# Substitutions in an antibody Fv against a helix-hairpin-helix protein

The target is a helix-hairpin-helix domain-containing protein from the Rhizobium/Agrobacterium group.

Target sequence: MHSRQPTKRSDLVIRSNLPGWLIKALRESGVKRLSRLQQMSDKEVLDLPGVGTRSLQIIRTALAPDQQMH

Starting Fv, with each chain numbered sequentially: VH: EVQLQQSGAELVRPGALVKLSCKASGFDTTTIYIHWVKQRPEQGLELIGWIDLDDGVTIYDPKFQDKASITADTSSNTAYLQLSSLTSEDTAVYYCARLSRFSPNYWGQGTTLTVSS VL: DIKMTQSPSSMSASLGESVTITCKASRDILNFLSWYQQKPWKSPKTLIYYASKLDDGVPSRFSGSGSGQDYSLTISSLESDDTATYYCLQQFGLTGTFGSGTKLELK

The two are predicted to dock like this:
Amino acid sequence: MHSRQPTKRSDLVIRSNLPGWLIKALRESGVKRLSRLQQMSDKEVLDLPGVGTRSLQIIRTALAPDQQMH
Amino acid sequence: EVQLQQSGAELVRPGALVKLSCKASGFDTTTIYIHWVKQRPEQGLELIGWIDLDDGVTIYDPKFQDKASITADTSSNTAYLQLSSLTSEDTAVYYCARLSRFSPNYWGQGTTLTVSS
Amino acid sequence: DIKMTQSPSSMSASLGESVTITCKASRDILNFLSWYQQKPWKSPKTLIYYASKLDDGVPSRFSGSGSGQDYSLTISSLESDDTATYYCLQQFGLTGTFGSGTKLELK
């Protein structure tokens, strides 16, 4: 039985699966790490320029389920 | 006060290598993004790429990936554009700029590069 | 790869008139569009960012509008100093594309 070696996941926003326009918006506000983004409240995320409720949903979908892996 | 100060004009021979500089001042350290823009004589503007001076992350337009190398010195808040294997097609004014999507933009004064035999 | 179609390529207009320059993107760019003015032998000057936001010190006779794929720059009450080339820039993704430019000349 072959097991695949796990790939190390990057904590960098630039290396994430987020859409490019969202990556750019996050980095323009100084949010460059997924761990920082995961710690931000909904209000803090929505306060970022160019980030609305659709963006928040994308972020939470991409990051929040991984809490269960720890 | 926000400023982008570029290095002086360059006259170089074909096949040479040149390194242009852009010193940023007055920016928040987490928002220093420097774009490089090319403008050939009587031509429009072309985005080469950009670098985040905070963490050194670079992004290139695919058209320039084999021509240009963008680097930075974070201790001096200076971005560099290196151009290799120069030809007459590289004769242009090169601008550095901070081209934000949600806040004011800033432009350097431009550096004229002339490639002449 | 996002293509930008800027029009017209050139135009003439009279003092006091109003003109409109357009940029059309090949896809929705979510208002990530800026406008620049460039006079001969000078660096570009930013006019508009985020489709409609005036940059610092730009007169309100410049205005940006549009959404989705279609964007416009309107210059009202034209002055002789408005003779310049105007460019749009899209920054939807991690890179960006300038429009080809519109050369405006006042009669």
């Amino acid at each position: 039985m072959h097991s695949r070696q796990p790939t190390k996941r990057s904590d960098l926003v630039i290396r994430s699966n987020l859409p490019g326009w969202l990556i750019k918006a996050l980095r323009e506000s100084g949010v460059k790490r997924l761990s920082r983004l995961q710690q931000m409240s909904d209000k803090e995320v929505l306060d970022l320029p160019g980030v609305g409720t659709r963006s928040l949903q994308i972020i939470r979908t991409a990051l929040a389920p991984d809490q269960q892996m720890h | 006060e926000v400023q982008l100060q570029q290095s002086g004009a360059e006259l170089v021979r074909p096949g040479a290598l040149v390194k242009l500089s852009c010193k940023a001042s007055g920016f928040d350290t987490t928002t220093i993004y420097i774009h490089w823009v090319k403008q050939r004589p009587e031509q429009g503007l072309e985005l080469i790429g950009w670098i985040d001076l905070d963490d050194g992350v670079t992004i290139y337009d695919p058209k320039f990936q084999d021509k240009a190398s963008i680097t930075a010195d974070t201790s001096s808040n200076t971005a560099y554009l290196q151009l290799s294997s120069l030809t007459s097609e590289d004769t242009a004014v090169y601008y550095c700029a901070r081209l934000s999507r949600f806040s004011p933009n800033y432009w350097g004064q431009g550096t004229t590069l002339t490639v002449s035999s | 790869d996002i293509k930008m179609t800027q029009s017209p390529s050139s135009m003439s207009a009279s003092l006091g008139e109003s003109v409109t320059i357009t940029c059309k993107a090949s896809r929705d760019i979510l208002n990530f569009l800026s406008w620049y003015q460039q006079k001969p032998w000078k660096s570009p000057k930013t006019l508009i960012y985020y489709a409609s936001k005036l940059d610092d010190g730009v007169p309100s006779r410049f205005s940006g509008s549009g959404s989705g794929q279609d964007y416009s720059l309107t210059i009202s009450s034209l002055e002789s100093d408005d003779t310049a080339t105007y460019y749009c820039l899209q920054q939807f993704g991690l890179t960006g594309t300038f429009g080809s430019g519109t050369k405006l000349e006042l009669k």

All structures here are computer models, and every binding effect is predicted from them rather than measured.

## Heavy p.Asp55Asn / light p.Gly93Ser

Heavy Asp55, in CDR-H2, forms a salt bridge with target Arg27, while light Gly93, in CDR-L3, grazes target Gly20, Trp21 and Lys24. For this candidate, predicted affinity falls sharply relative to the starting design, which remains the running best.

No reliable pose emerges. Asparagine gives up the charge that pairs with Arg27, and serine may crowd a close approach to the target helix; either could be responsible.

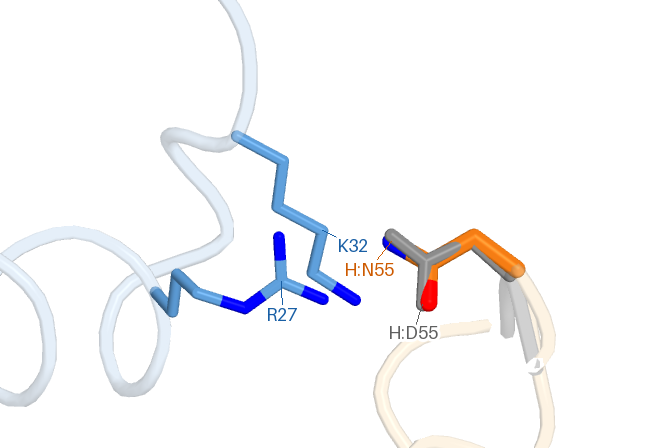
Heavy p.Asp55Asn, overlaid on the earlier pose near target Arg27 and Lys32, with the old side chain gray, the new one orange and target residues blue. Throughout, dashed lines are the polar contacts of just the one model drawn; the discussion ignores those that don't recur across predictions.

## Heavy p.Thr31Lys / light p.Leu94Arg

Heavy Thr31, in CDR-H1, brushes target Glu28, and light Leu94, in CDR-L3, packs against target Ile14, Gly20 and Ile23. With both substitutions, modelled affinity decreases relative to the running best.

Heavy Lys31 rests on target Ser29, but light Arg94 only skims target Met1 and Lys24. A charged group probably suits leucine's hydrophobic patch poorly, although the lysine may share the blame.

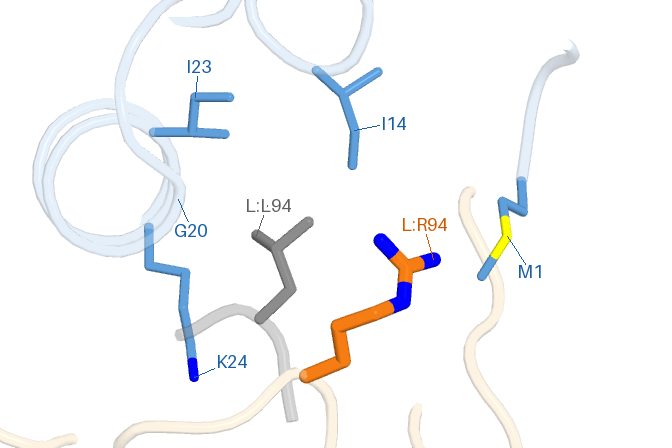
Light p.Leu94Arg with target Met1, Ile14, Gly20, Ile23 and Lys24.

## Heavy p.Tyr33Lys / p.Arg101Lys

Heavy Tyr33, in CDR-H1, lies against target Arg27 and Glu28 and hydrogen-bonds to their backbone. Heavy Arg101, in CDR-H3, bonds to the backbone of target Trp21, packs on Lys24 and Glu28, and holds Glu28 through a salt bridge and a backbone hydrogen bond. The pair is predicted to make the binder less sticky toward the target and is dropped.

The model finds no dependable pose. Losing the aromatic ring while adding positive charge near target Arg27 is one plausible cause.

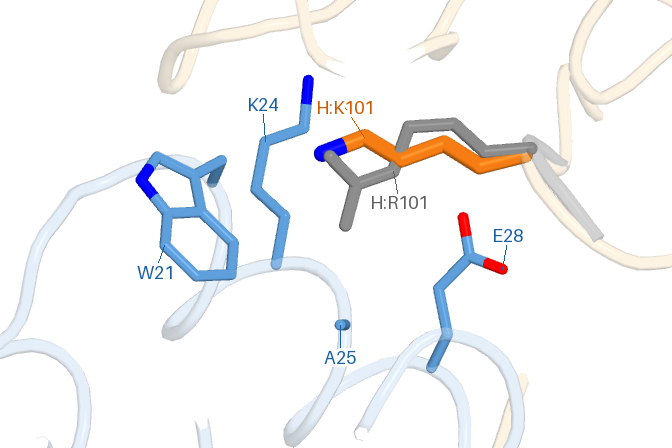
Heavy p.Arg101Lys with target Trp21, Lys24, Ala25 and Glu28.

## Heavy p.Phe102Lys

Heavy Phe102, in CDR-H3, covers target Ala25 and the loop residues Pro49 and Gly50. If tested, this candidate is expected to come out ahead of the running best, and it takes that place.

The lysine makes only glancing contact with target Glu28 and Pro49. Heavy Thr31 gains packing on target Arg27 and Glu28 and a hydrogen bond to the Arg27 backbone, while heavy Thr30 and Tyr33 each lose a hydrogen bond and Arg101 loses its salt bridge. This mixed exchange does not clearly explain the gain.

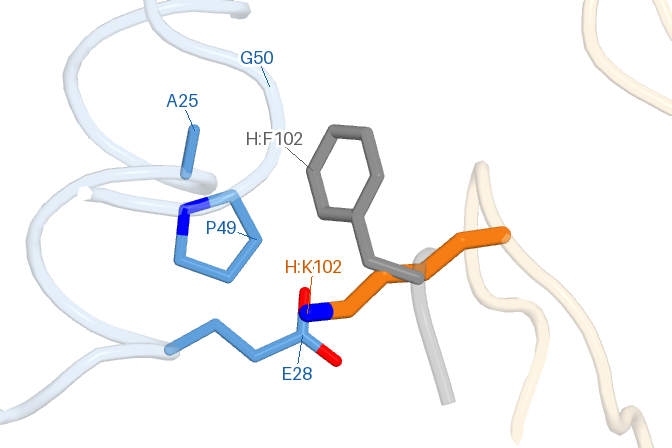
Heavy p.Phe102Lys with target Ala25, Glu28, Pro49 and Gly50.

## Light p.Leu94Ala

Light Leu94 now sits against target Ile14, Gly20, Ile23 and Lys24. Following the substitution, predicted binding is greatly reduced, so leucine stays.

The candidate has no trustworthy pose. Alanine is nonpolar but three carbons smaller, which suggests that this patch needs a side chain large enough to fill it.

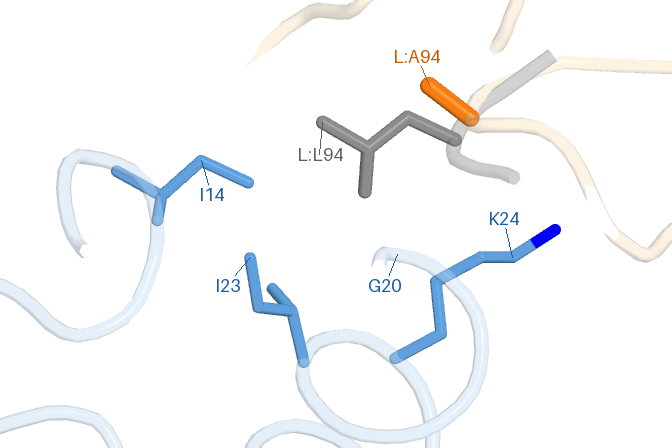
Light p.Leu94Ala, overlaid on the earlier pose with target Ile14, Gly20, Ile23 and Lys24.

## Heavy p.Thr31Leu

Heavy Thr31 packs on target Arg27 and Glu28 and hydrogen-bonds to Lys32 and the Arg27 backbone. For this variant, computed affinity falls relative to the running best, and threonine is kept.

Leucine barely reaches target Glu28 and Gly30. Heavy Arg101 recovers its salt bridge, but heavy Tyr33 loses hold of target Lys24. This polar edge seems to prefer a small side chain with a hydroxyl.

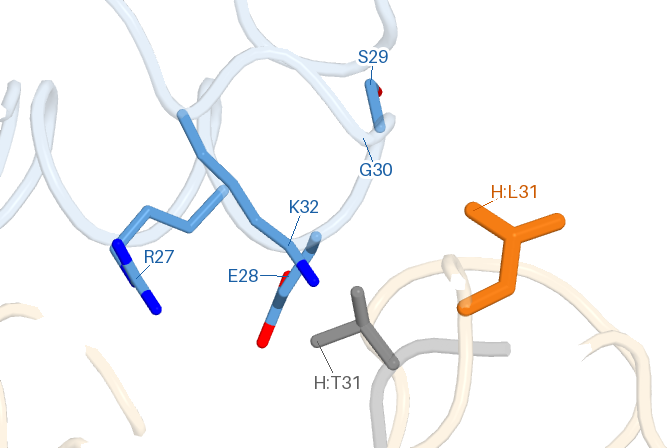
Heavy p.Thr31Leu with target Arg27, Glu28, Ser29, Gly30 and Lys32.

## Heavy p.Arg101Leu

Heavy Arg101 touches target Trp21 and bonds to its backbone, but lies close to the like charge of target Lys24. With leucine here, predicted affinity increases, and the candidate becomes the running best.

Leucine packs on target Trp21 and Lys24, and heavy Lys102 settles against target Glu28. The likely benefit is relief of charge repulsion, with a nonpolar side chain well suited to the tryptophan ring and the lysine's hydrocarbon stem.

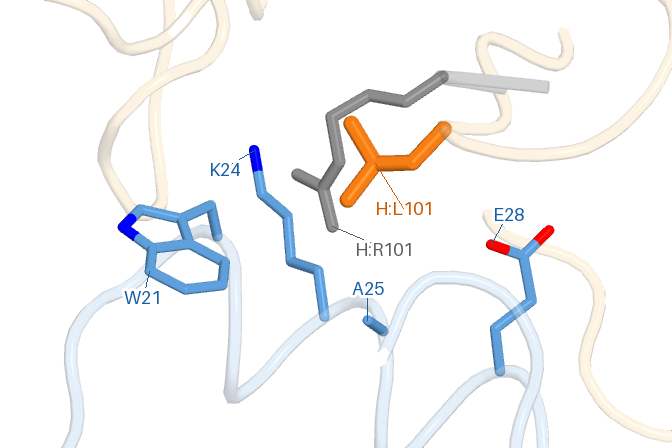
Heavy p.Arg101Leu with target Trp21, Lys24, Ala25 and Glu28.

## Heavy p.Asp52Glu

Heavy Asp52, in CDR-H2, forms salt bridges with target Arg27 and Lys32. In the model, glutamate renders the binder less sticky toward the target, and it is not retained.

Both bridges survive, and heavy Asp55 adds one to target Lys32. However, heavy Thr31 loses its bond to Lys32, and heavy Lys102 its packing on target Glu28. The extra methylene may disturb the neighbours even though the charge is conserved.

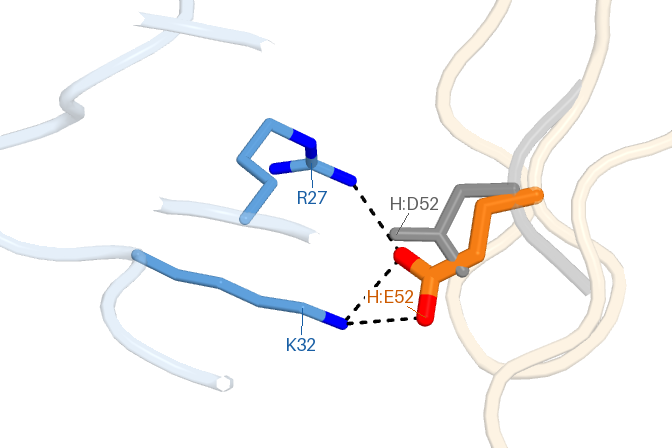
Heavy p.Asp52Glu with target Arg27 and Lys32.

## Heavy p.Tyr33Trp / p.Lys102Phe

Heavy Tyr33 packs on target Lys24 and Glu28 and bonds to their backbone. Heavy Lys102 contacts target Glu28 and Pro49 and hydrogen-bonds to Ser29. This candidate is predicted to finish ahead of the running best, and both substitutions carry forward.

Tryptophan lies on target Glu28, and the restored phenylalanine again covers Ala25, Pro49 and Gly50. Heavy Trp50 gains packing on target Ile14 and heavy Leu101 a backbone bond to Glu28, while heavy Thr31 loses several contacts. Better nonpolar packing may explain the result, but neither substitution is isolated. Since lysine was favored at 102 earlier, the preference there may depend on its surroundings.

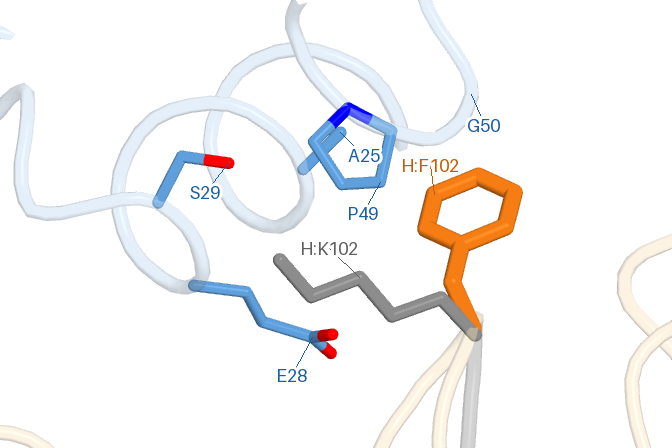
Heavy p.Lys102Phe with target Ala25, Glu28, Ser29, Pro49 and Gly50.

## Heavy p.Leu101Arg / light p.Leu94Gly

Heavy Leu101 spans target Trp21, Lys24, Ala25 and Glu28, and light Leu94 covers target Ile14, Gly20 and Ile23. After both are replaced, modelled binding is severely reduced, and the running best stands.

No convincing pose is found. In line with the single substitutions, arginine probably restores repulsion with target Lys24 while glycine empties the hydrophobic patch.

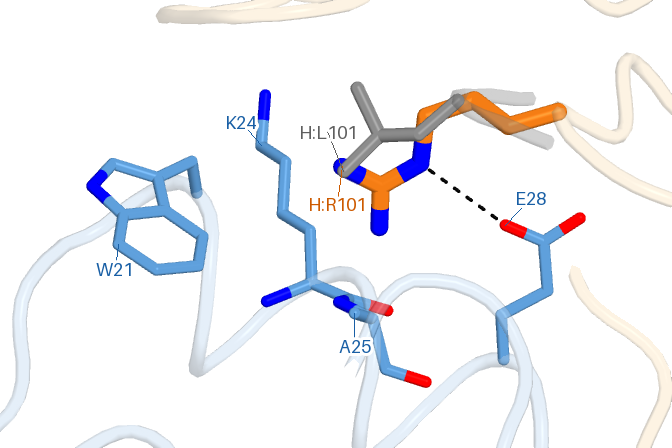
Heavy p.Leu101Arg with target Trp21, Lys24, Ala25 and Glu28.

## Heavy p.Ser100Ile / light p.Phe32Ala

Heavy Ser100, in CDR-H3, grazes target Glu28, and light Phe32, in CDR-L1, packs against target Trp21. For this pair, predicted affinity falls relative to the running best, so neither is kept.

Isoleucine packs on Glu28, but alanine makes no lasting contact. Among other shifts, heavy Trp50 leaves target Ile14 and heavy Leu101 leaves target Lys24. Losing an aromatic partner for Trp21 is a plausible cost, though the isoleucine may also contribute.

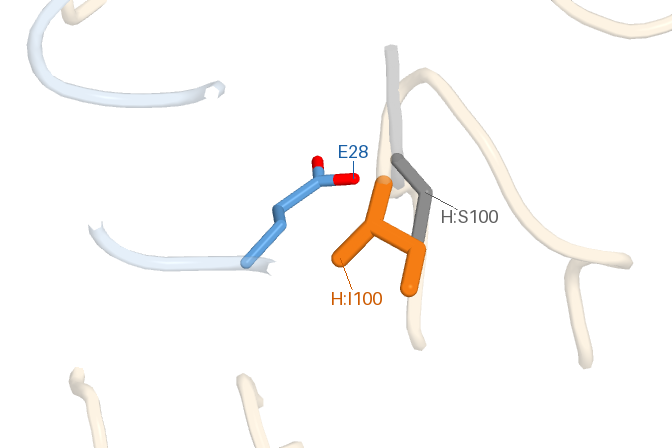
Heavy p.Ser100Ile with target Glu28.

## Heavy p.Leu99Tyr

Heavy Leu99, in CDR-H3, only just reaches target Glu28. With tyrosine here, computed affinity decreases relative to the running best, and leucine remains.

Tyrosine has no persistent target contact. Heavy Trp33 and Ser100 gain contacts, but light Leu94 slips off target Ile14. The effect appears indirect, perhaps because the bulky ring reshapes the neighbouring loops.

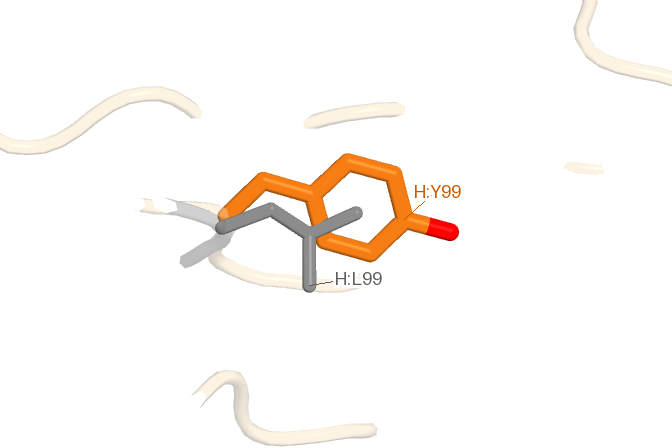
Heavy p.Leu99Tyr, with no target residue near enough to be drawn.

## Light p.Gln91Gly

Light Gln91, in CDR-L3, hydrogen-bonds to target Lys24 through its own backbone. The substitution is predicted to leave the binder about as sticky as before, and the running best is unchanged.

Glycine makes the same bond, which suggests that the side chain contributes little.

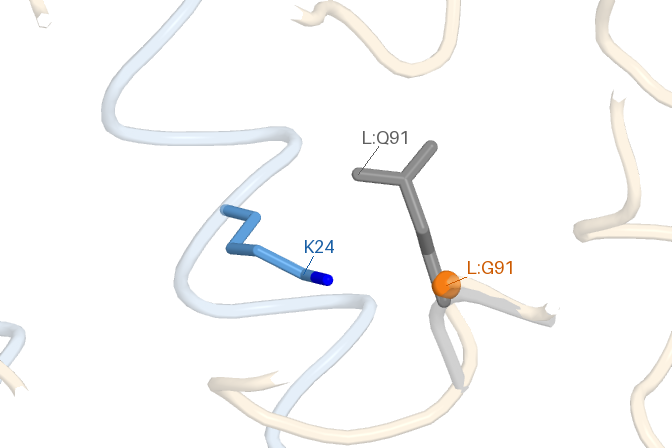
Light p.Gln91Gly with target Lys24.

## Heavy p.Asp52Gly / light p.Leu30Glu

Heavy Asp52 pairs with target Arg27 and Lys32, while light Leu30, in CDR-L1, rests on target Trp21. If tested, this candidate is expected to come out behind the running best, so it is set aside.

Glycine barely meets Arg27, and glutamate forms a salt bridge with target Arg54. One new ion pair apparently cannot repay the loss of two, together with the packing on Trp21.

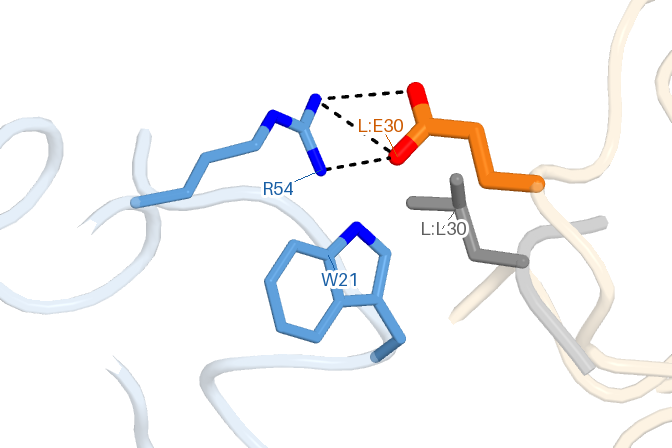
Light p.Leu30Glu with target Trp21 and Arg54.

## Heavy p.Asp54Glu / p.Leu101Ala

Heavy Asp54, in CDR-H2, forms a salt bridge with target Lys32. Heavy Leu101 packs along the target helix from Trp21 to Glu28. Following these substitutions, predicted binding is essentially unaltered, and the running best stays.

Glutamate keeps the bridge and adds packing on Lys32, while alanine retains only the backbone bond to Glu28. A few contacts form elsewhere, and light residues 91 to 93 lose their backbone bonds. Gains may offset losses, or avoiding positive charge at 101 may matter more than size.

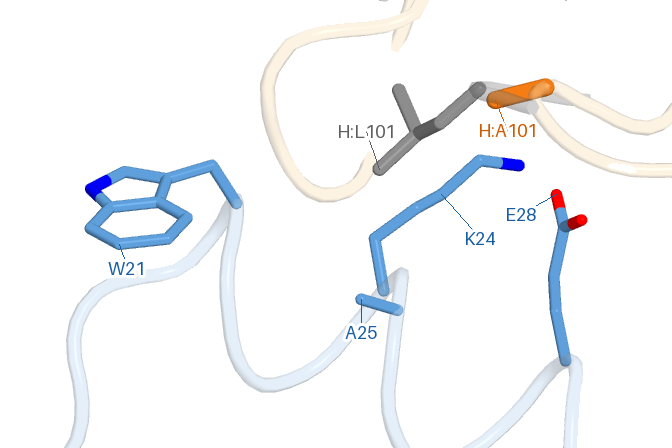
Heavy p.Leu101Ala with target Trp21, Lys24, Ala25 and Glu28.

## Heavy p.Asp52Gln / light p.Leu30Phe

Heavy Asp52 bridges target Arg27 and Lys32, and light Leu30 contacts target Trp21. For this variant, modelled affinity falls relative to the running best, and both original residues are kept.

Glutamine packs on and hydrogen-bonds to Arg27 but cannot form salt bridges, and phenylalanine lies on target Arg54 instead of Trp21. Heavy Thr31 and Trp33 gain contacts as heavy Leu101 and Phe102 lose some. The missing charge is a likely cause, though not an isolated one.

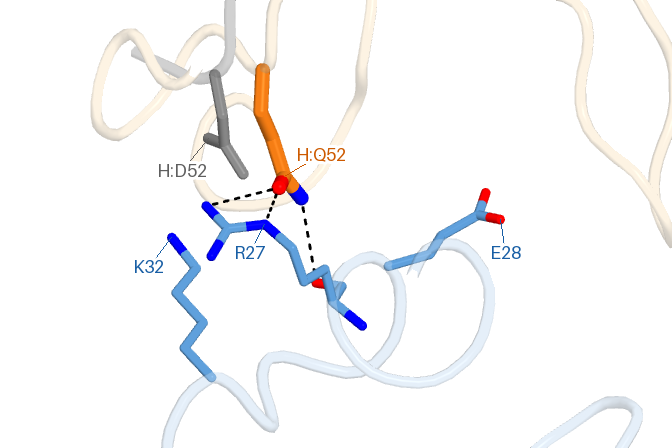
Heavy p.Asp52Gln with target Arg27, Glu28 and Lys32.

## Heavy p.Leu99Ile / light p.Leu30Gln

Heavy Leu99 brushes target Glu28, and light Leu30 packs on target Trp21. With these substitutions, predicted affinity roughly matches the running best, which is retained.

Isoleucine has no steady contact, glutamine only skims Trp21, and heavy Phe102 loses target Ala25. Light position 30 thus seems tolerant, pointing to heavy position 52 as the likelier source of loss when those two changed together.

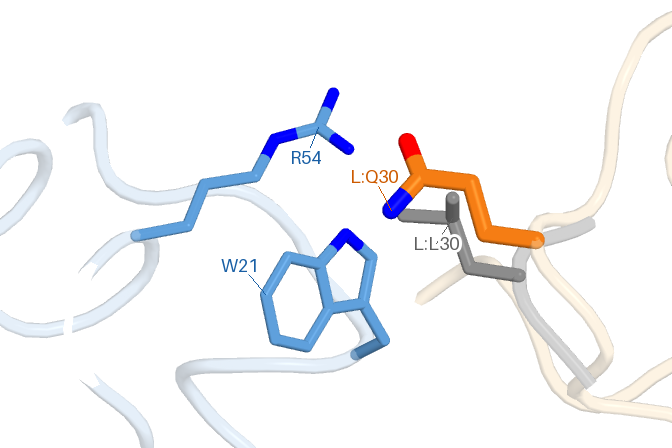
Light p.Leu30Gln with target Trp21 and Arg54.

## The resulting design and what the target favors

The overall best differs from the start by heavy p.Tyr33Trp / p.Arg101Leu, with heavy 102 back at phenylalanine. It is predicted to bind far better than the starting design, and its interface is modelled with confidence.

Final sequence: VH: EVQLQQSGAELVRPGALVKLSCKASGFDTTTIWIHWVKQRPEQGLELIGWIDLDDGVTIYDPKFQDKASITADTSSNTAYLQLSSLTSEDTAVYYCARLSLFSPNYWGQGTTLTVSS VL: DIKMTQSPSSMSASLGESVTITCKASRDILNFLSWYQQKPWKSPKTLIYYASKLDDGVPSRFSGSGSGQDYSLTISSLESDDTATYYCLQQFGLTGTFGSGTKLELK

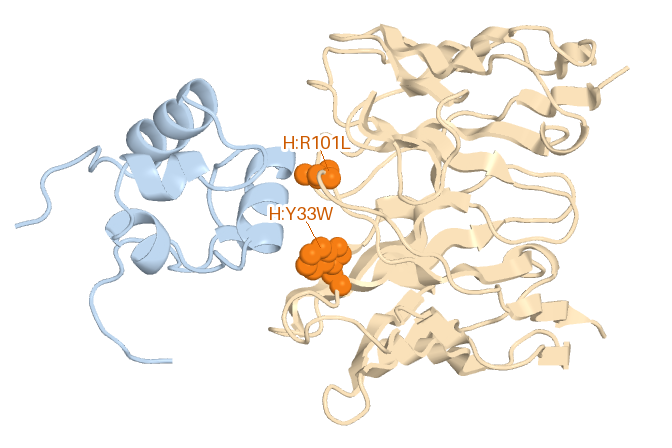
The whole final complex, with the target pale blue, the binder pale orange and side chains that differ from the start as orange spheres.

The predictions favor an acidic cluster at heavy 52, 54 and 55, facing target Arg27 and Lys32. Aspartate is preferred at 52, where even glutamate fares worse, while 54 appears to accept either acid. The evidence for Asp55 comes only from a paired substitution.

They also favor nonpolar cover along the target helix. Light Leu94 fills the patch at target Ile14, Gly20 and Ile23, and light Phe32 and Phe92 flank target Trp21. Heavy 101 suits an uncharged residue such as leucine beside target Lys24. Heavy Trp33 on target Glu28 and heavy Phe102 on target Ala25, Pro49 and Gly50 are supported as a pair. Light 91 to 93 contribute backbone hydrogen bonds, and the side chains at light 30 and 91 seem less critical.

The models argue against shrinking or charging light 94, placing positive charge at heavy 101, replacing heavy Asp52, putting a bulky ring at heavy 99, or trading heavy Thr31 for a larger side chain.